Substitutions in a minibinder against a DUF4136 protein

The target is a DUF4136 domain-containing protein from Cytophagales.

Target sequence: MKKILSLFLLCFLALSCSEKLYVTSDQEKDIDFTQYESFAWAEGQEKPDKSNPMFDNELNRKRIMEAVEAEMEILGIKKKTGTPDLILDFHIVIDQKISSLTHNDYPYDVKYWSEYQAESYTFNQGSIVIHMVDNQKELLVWQGIGSKTLNDVPPKDAEERIKKGVKAIMAKFPTAKK

Starting binder sequence: MSEEEKKKLKEELWEIHEEALDDYIDLLYKAKELIKKIKESPAMSDEQKKQAIQAIVKIVKTNLKSIKELKKIIREL

Predicted starting complex, target first:
Amino acid sequence: MKKILSLFLLCFLALSCSEKLYVTSDQEKDIDFTQYESFAWAEGQEKPDKSNPMFDNELNRKRIMEAVEAEMEILGIKKKTGTPDLILDFHIVIDQKISSLTHNDYPYDVKYWSEYQAESYTFNQGSIVIHMVDNQKELLVWQGIGSKTLNDVPPKDAEERIKKGVKAIMAKFPTAKK
Amino acid sequence: MSEEEKKKLKEELWEIHEEALDDYIDLLYKAKELIKKIKESPAMSDEQKKQAIQAIVKIVKTNLKSIKELKKIIREL
């Protein structure tokens, strides 16, 4: 038993160097994504939501927009003034989460032991949600979401973190190279 | 300790806390899945199930306690 516990602890220490970014995407049915050659931002994307100014502010919005523009260029989709194929918007979402082992996670008899009292940790999760709307159809055709745990303070190197996060989200776009 | 040294230490400790928190969240989800499998196992006695779940819960709680202690130290620094 002790040797098995030590091996598990050692494995977790070895994994502590990995970045935990959770990425998901969703798309409309029967869309030929290769048709899209141009995009523009929806109005007002540079303006922050006042609810979470530590994370949602003009500096971070500019960083997100620049990172998305760079990835769109890699996809061959050019920023255009006028009538674009895609209209993009994004949202910065900050949620408070609770991590816990609850009484339901234990055998019935284990949950009454004093050492197994329910214990929780409240933390923030930050998400960037990117929407792509087909301008002609007025239809949302793709969504990408990247989520990560946040400390109670702004991250050092926020720009580099945003670039990596946006790159990971945009890698889910249907025409992205693997 | 100077204010500049204290600021730099806080930045480093926050980076460790972020990594530890990420790893703890992953550990917690994996632990919950494993506990569910153990509860449903036809190959384990009730005593084997109890001992295995106790060990898993202890690992999870120890990690959480360490993260809480680290955050407290950072906030008091």
């Amino acid at each position: 038993m002790k040797k098995i516990l030590s091996l598990f602890l050692l494995c977790f220490l070895a994994l502590s160097c990995s970045e935990k970014l959770y990425v998901t995407s969703d798309q409309e049915k029967d869309i030929d994504f290769t048709q899209y050659e141009s995009f523009a931002w929806a109005e007002g994307q540079e303006k922050p939501d006042k609810s979470n100014p530590m994370f949602d502010n003009e500096l971070n919005r500019k960083r997100i927009m620049e990172a998305v523009e760079a990835e769109m260029e890699i996809l061959g989709i050019k920023k255009k003034t006028g009538t674009p194929d895609l209209i993009l918007d994004f949202h910065i979402v900050i949620d408070q989460k609770i991590s816990s082992l609850t009484h339901n996670d234990y055998p019935y008899d284990v949950k009454y032991w004093s050492e197994y009292q329910a214990e929780s940790y409240t933390f923030n999760q930050g998400s960037i949600v990117i929407h792509m709307v087909d301008n002609q159809k007025e239809l949302l055709v793709w969504q990408g979401i990247g989520s990560k745990t946040l400390n109670d303070v702004p991250p050092k190197d926020a720009e580099e973190r945003i670039k990596k996060g946006v790159k990971a989200i945009m890698a889910k776009f249907p025409t992205a190279k693997k | 300790m100077s204010e500049e040294e204290k600021k730099k230490l806080k930045e480093e400790l926050w980076e460790i806390h972020e990594e530890a928190l990420d790893d703890y969240i992953d550990l917690l989800y994996k632990a919950k899945e494993l506990i569910k499998k153990i509860k449903e196992s036809p190959a384990m006695s009730d005593e084997q199930k109890k001992q295995a779940i106790q060990a898993i819960v202890k690992i999870v709680k120890t990690n959480l306690k360490s993260i809480k202690e680290l955050k407290k130290i950072i906030r008091e620094l």

All structures and outcomes here are predictions from a structural model, plausible but never measured.

1. Q: What does Leu21→Met + Leu64→Tyr do to the starting binder?
A: Predicted binding is far weaker, so the starting design remains the running best. Both leucines rest against target Tyr121, with Leu21 also meeting target Phe123 and Leu64 target Glu119. The variant cannot be placed reliably on the target. A bulky tyrosine may crowd this shared patch, although the methionine could also be responsible.

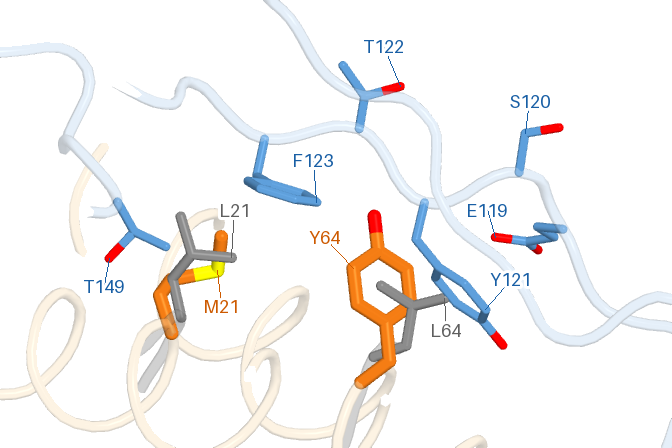
Leu21→Met + Leu64→Tyr near target Glu119, Tyr121 and Phe123, with old side chains in gray, new ones in orange and target residues in blue. Throughout, dashed lines are the polar contacts of just the one model drawn; the description keeps to bonds found in a majority of the models.

2. Q: How does the binder fare with Glu15→Asn + Asp22→Asn?
A: Computed binding goes down, and the pair is dropped. Glu15 only grazes target Lys156, whereas Asn15 hydrogen-bonds to target Arg161. Asn22 keeps the aspartate's contacts with target Lys20 and Thr149 but loses its salt bridge to Lys148. A short, acidic side chain may best suit this spot beside two lysines.

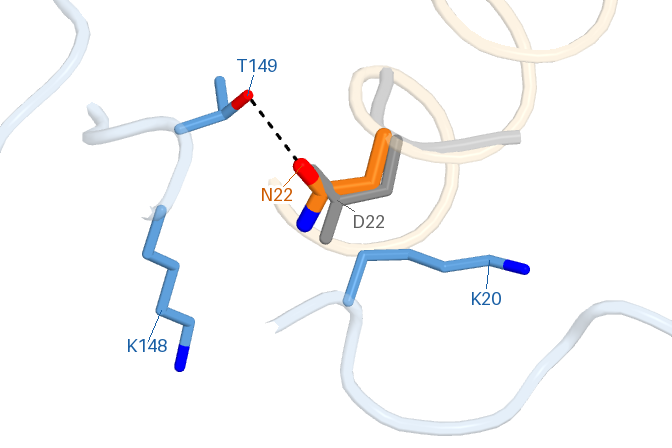
Asp22→Asn beside target Lys20, Lys148 and Thr149.

3. Q: What follows from Glu18→Gln + Lys71→Ile?
A: The pair is predicted to be severely damaging and is not kept. Binder Glu18 forms salt bridges with target Lys148 and Arg161, and binder Lys71 forms one with target Asp152. Neutral replacements cannot supply these charge pairs, which may be why the model finds no dependable binding arrangement.

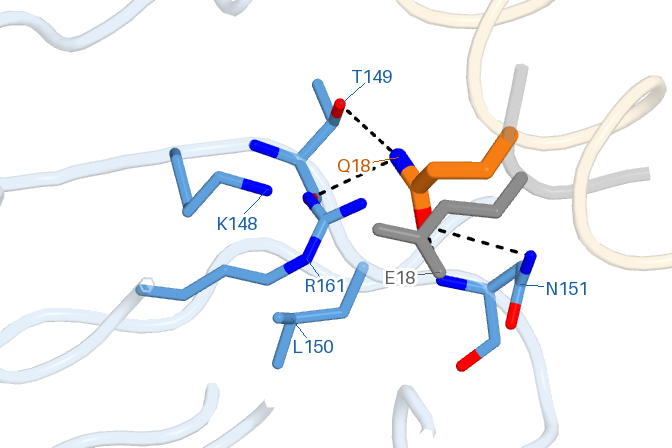
Glu18→Gln with target Lys148, Asn151 and Arg161.

4. Q: What is the effect of His17→Asn + Glu19→Thr in the binder's first helix?
A: The predicted effect is negative, and the running best stands. His17 hydrogen-bonds to target Tyr121 and Asn151, while binder Glu19 has no lasting contact. The shorter asparagine perhaps cannot span both partners, but the variant's placement is too uncertain to tell.

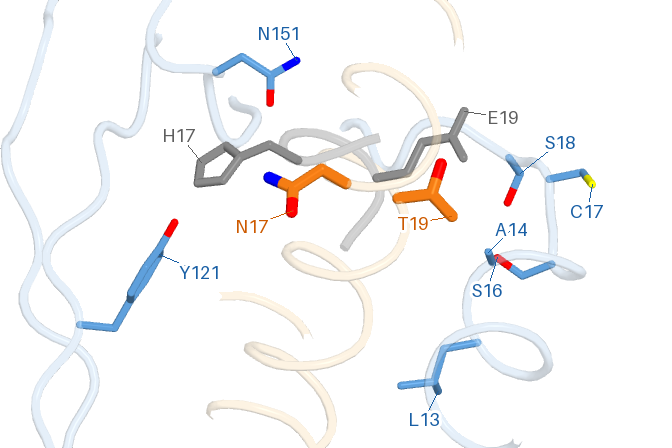
His17→Asn + Glu19→Thr near target Ser16, Tyr121 and Asn151.

5. Q: How does Glu18→Gln + Lys71→Leu compare with the running best?
A: It is far inferior by the score and is set aside. The charges that pair with target Lys148, Arg161 and Asp152 are again removed, and again no trustworthy complex emerges. Because this variant and variant 3 both alter positions 18 and 71, neither shows which matters more.

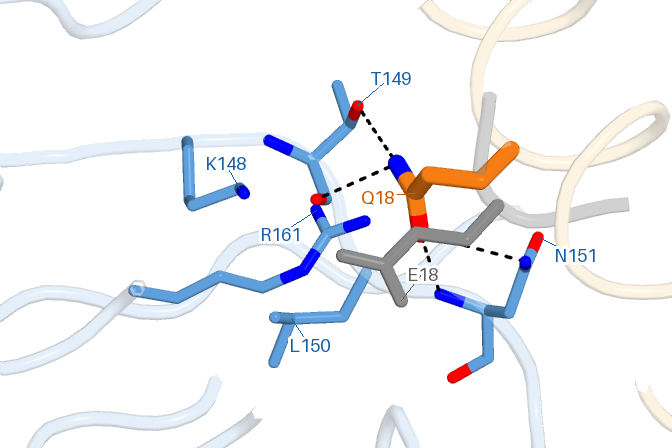
Glu18→Gln alongside target Lys148, Thr149 and Arg161.

6. Q: What happens with Lys30→Phe + Leu64→Val?
A: Predicted binding is stronger, and this variant becomes the running best. Position 30 has no steady target contact before or after, and Val64 lies against target Glu119 and Tyr121 as leucine does. Binder His17 gains packing against that tyrosine and binder Lys65 against that glutamate, while binder Lys32 loses its salt bridge to target Asp105. The smaller valine may let its neighbours settle closer, though its effect is not isolated.

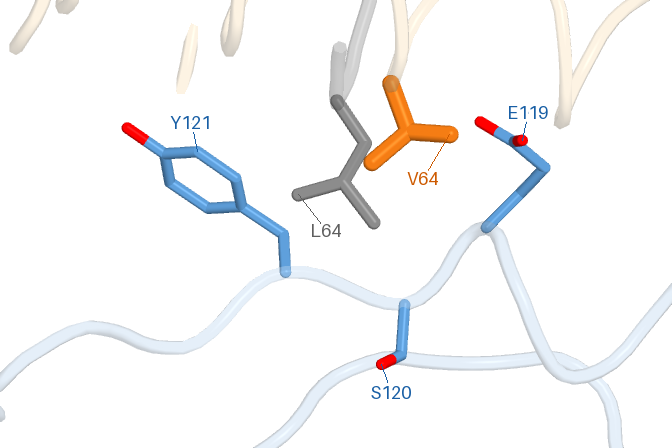
Leu64→Val next to target Glu119, Ser120 and Tyr121.

7. Q: What comes of Ala20→Pro + Asp22→Pro in the binder?
A: Computed binding goes down sharply, and both are discarded. Ala20 makes no regular contact, but Asp22 engages target Lys20, Lys148 and Thr149. Proline lacks the backbone hydrogen that a helix needs, so two of them probably distort the first helix. No convincing docked structure results.

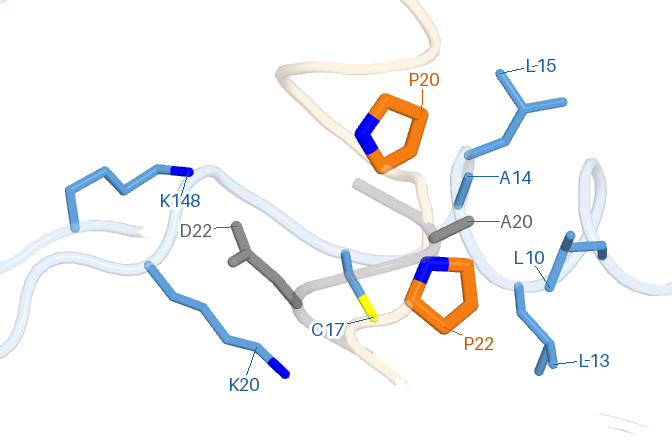
Ala20→Pro + Asp22→Pro, laid onto the earlier design's pose, near target Cys17, Lys20 and Lys148.

8. Q: How does the binder respond to Lys50→Arg + Val57→Met + Lys68→Leu + Glu69→Val in its second helix?
A: The set is predicted to be damaging and is not adopted. Arg50 gains contact with target Trp113, Met57 meets the same target residues as valine (Leu101, Tyr106 and Tyr116), and position 69 stays out of the interface. Leu68 still touches target Tyr121 but gives up lysine's hydrogen bond to the Ser120 backbone, one possible cause of the decline.

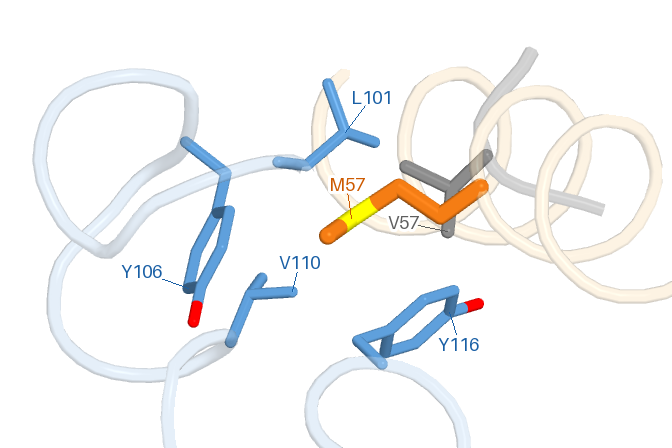
Val57→Met among target Leu101, Tyr106 and Tyr116.

9. Q: Where does Leu28→Val + Lys71→Arg leave the design?
A: It is superior by the score, and both substitutions carry forward. Arg71 retains lysine's packing against target Tyr121 and salt bridge to Asp152, and adds a hydrogen bond to the Thr122 backbone. Val28 keeps target Ser100 but lets go of Ser99 and Leu101. Elsewhere, binder Tyr24 gains a hydrogen bond to the target Ser99 backbone, and binder Asp22 loses its bridge to target Lys148. Arginine's broad charged tip may help by serving several partners, though valine could share the credit.

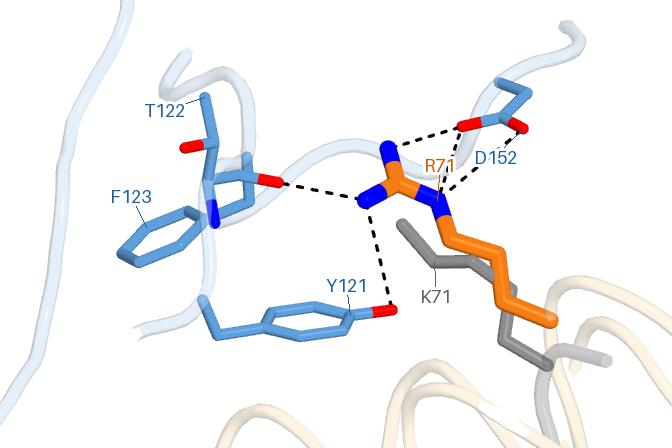
Lys71→Arg with target Tyr121, Thr122 and Asp152.

10. Q: What is the result of Asp22→Glu + Asp26→His + Ile35→Ala + Val64→Ala?
A: Predicted binding is weaker, leaving the running best unchanged. Glu22 restores the salt bridge to target Lys148, but His26 trades one with target Lys20 for simple packing. Ala35 loses isoleucine's faint contacts with target Leu101 and Pro107, and Ala64 hardly reaches target Glu119 and Tyr121. Alanine may be too small to fill the space that valine occupies.

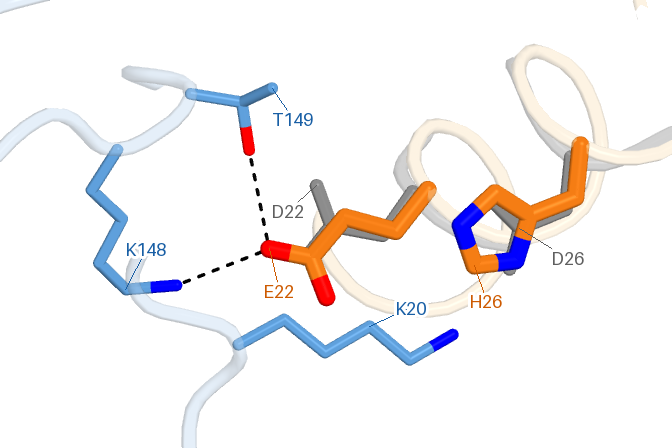
Asp22→Glu + Asp26→His beside target Lys20, Lys148 and Thr149.

11. Q: What does Ile16→Glu + Leu34→Trp + Gln54→Glu + Val57→Ile do?
A: The combination is predicted to be advantageous and becomes the running best. Binder positions 16 and 34 have no stable target contact in either form. Glu54 exchanges glutamine's contacts with target Trp113 and Glu115 for packing and a hydrogen bond with Tyr116. Val57 by now touches only target Tyr106, whereas Ile57 also reaches Leu101 and Tyr116. Fuller coverage of this largely aromatic patch may explain the gain, but no substitution is tested alone.

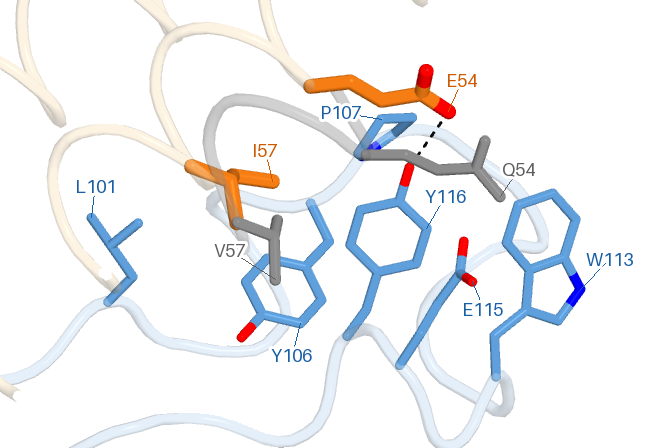
Gln54→Glu + Val57→Ile near target Leu101, Tyr106, Trp113 and Tyr116.

12. Q: How does Lys61→Leu + Arg71→Tyr turn out?
A: Its predicted effect is negative, so it is left behind. The binder shifts, and Leu61 touches target Tyr112, Glu115, Tyr116 and Glu119 without lysine's hydrogen bond to the Glu115 backbone. Tyr71 hydrogen-bonds to target Asp152 but loses arginine's salt bridge there and its contacts with Tyr121 and Thr122. The added packing apparently does not repay these losses.

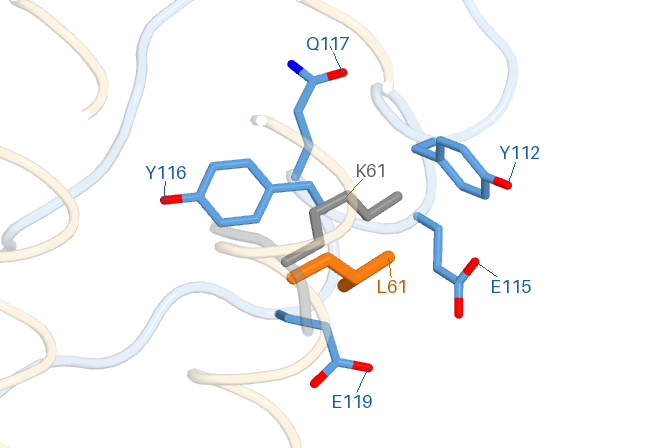
Lys61→Leu among target Tyr112, Glu115, Tyr116 and Glu119.

13. Q: What about Tyr24→His + Lys39→Leu?
A: This variant is inferior by the score and is not retained. His24 hydrogen-bonds to target Ser99 but lacks tyrosine's packing against Ser99 and Tyr121. Leu39 replaces lysine's hydrogen bonds to the target backbone at Asn104 and Tyr106 with packing against Tyr106, Tyr108 and Tyr112. The binder also moves, separating its Ile53 from target Pro107 and its Ile57 from target Leu101, so the cost may be spread across the interface.

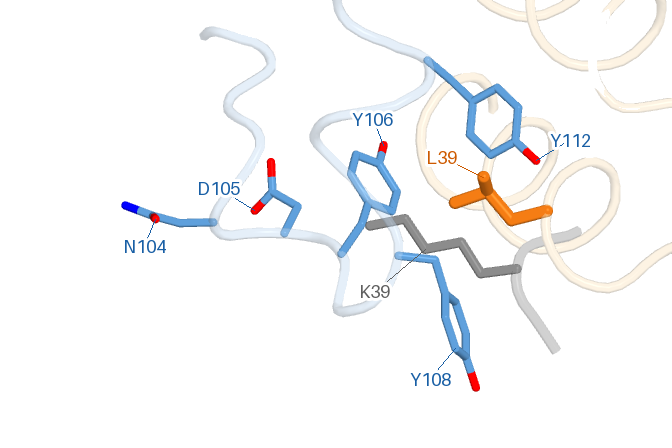
Lys39→Leu near target Asn104, Tyr106, Tyr108 and Tyr112.

14. Q: What is predicted for Leu21→Asp + Ile25→Phe?
A: Computed binding goes down steeply, and the running best holds. Leu21 nestles against target Tyr121, Phe123 and Thr149, and binder Ile25 also leans on Phe123. The model cannot settle on a position for the variant. Burying a charge against aromatic rings is probably costly, and the larger phenylalanine may add crowding.

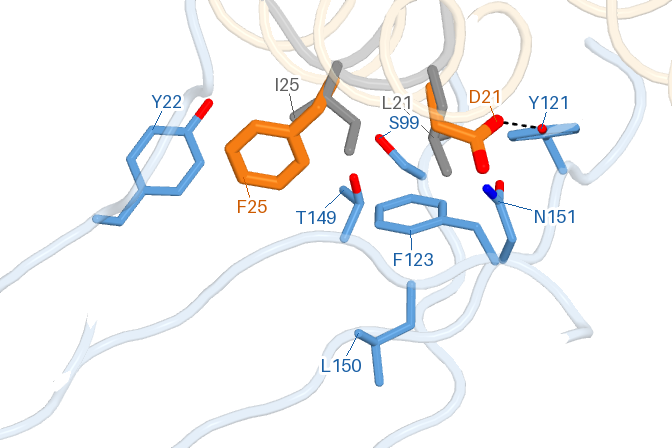
Leu21→Asp + Ile25→Phe with target Tyr121, Phe123 and Thr149.

15. Q: How does the design fare with Asn63→Ser + Arg75→Lys?
A: The pair is predicted to be tolerated, with about the same result as the running best, which stays in place. Position 63 has no persistent target contact either way. Lys75 preserves the salt bridge to target Asp152 and also packs against it, suggesting that either positive side chain serves here.

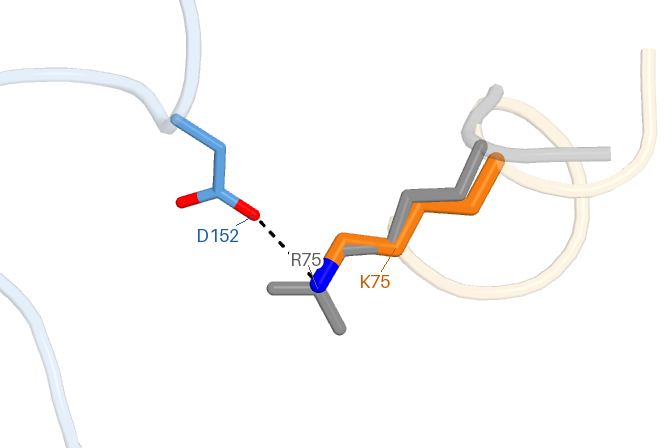
Arg75→Lys beside target Asp152.

16. Q: What follows from Trp14→Arg + Asp23→Tyr?
A: Predicted binding is much weaker, and neither is kept. Trp14 lies across target Asn151, Asp152 and Val153. Arg14 keeps the backbone hydrogen bond to Asn151 and some packing, but leaves Asp152 and brings a positive charge close to target Arg161. Tyr23 swaps a hydrogen bond to target Ser16 for contact with Phe12, and binder His17 loses its hydrogen bond to target Asn151. Charge repulsion and loss of the broad ring are plausible causes.

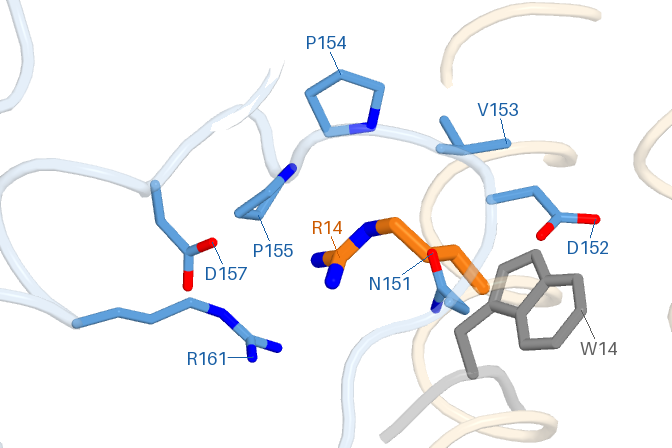
Trp14→Arg near target Asn151, Asp152, Val153 and Arg161.

17. Q: What happens with Asp22→Arg + Tyr24→Val + Ile25→Asp + Asp26→Trp?
A: The predicted effect is strongly negative, and the set is dropped. In the running best, Asp22 and Asp26 pair with target Lys148 and Lys20, while Tyr24 and Ile25 cover target Ser99, Tyr121 and Phe123. The variant yields no reliable complex. It probably mismatches both surfaces, offering a positive charge to the lysines and a negative one to an aromatic ring.

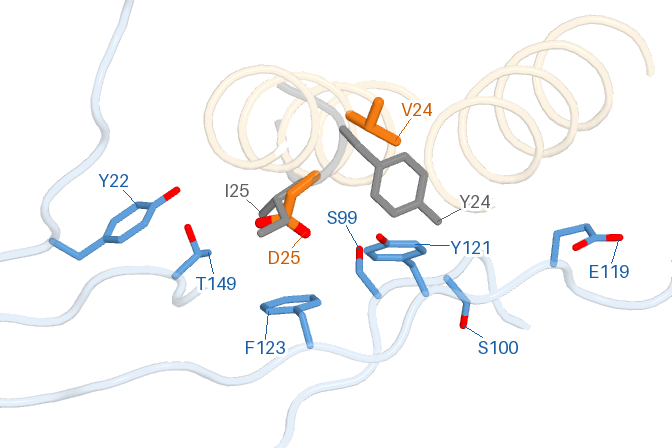
Tyr24→Val + Ile25→Asp, laid onto the earlier design's pose, near target Ser99, Tyr121 and Phe123.

The overall best is variant 11, which is far superior to the start by the score and has a confidently modelled interface. It carries Ile16→Glu + Leu28→Val + Lys30→Phe + Leu34→Trp + Gln54→Glu + Val57→Ile + Leu64→Val + Lys71→Arg.

Final binder sequence: MSEEEKKKLKEELWEEHEEALDDYIDLVYFAKEWIKKIKESPAMSDEQKKQAIEAIIKIVKTNVKSIKELRKIIREL

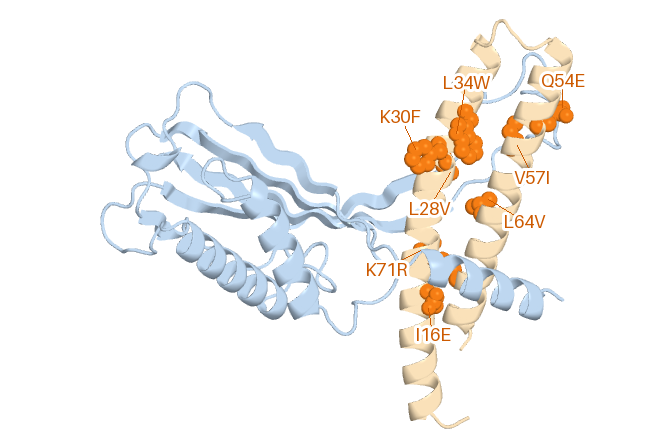
The whole final complex, with the target in pale blue, the binder in pale orange and side chains that differ from the start as orange spheres.

What does this target want from a binder? Every variant combines substitutions, so preferences at single positions are inferences. The predictions favor nonpolar cover for target Tyr121 and Phe123, supplied by binder Leu21, Tyr24, Ile25, Ile67 and a compact Val64. They also favor a branched hydrophobic residue at binder position 57, facing target Leu101, Tyr106 and Tyr116, and a broad ring at 14 against the target loop from Asn151 to Val153.

Around these patches, the predictions favor complementary charges: acids at binder positions 18, 22 and 26 for target Lys20, Lys148 and Arg161, and arginine at 71 with arginine or lysine at 75 for target Asp152. Binder His17 links target Tyr121 and Asn151, and binder lysines 39, 61 and 68 donate hydrogen bonds to the target's loop backbone.

The predictions weigh against trading those lysines for leucine, neutralizing positions 18 and 71 together, placing acids at 21 or 25, putting arginine at 14 or 22, and introducing proline into the first helix.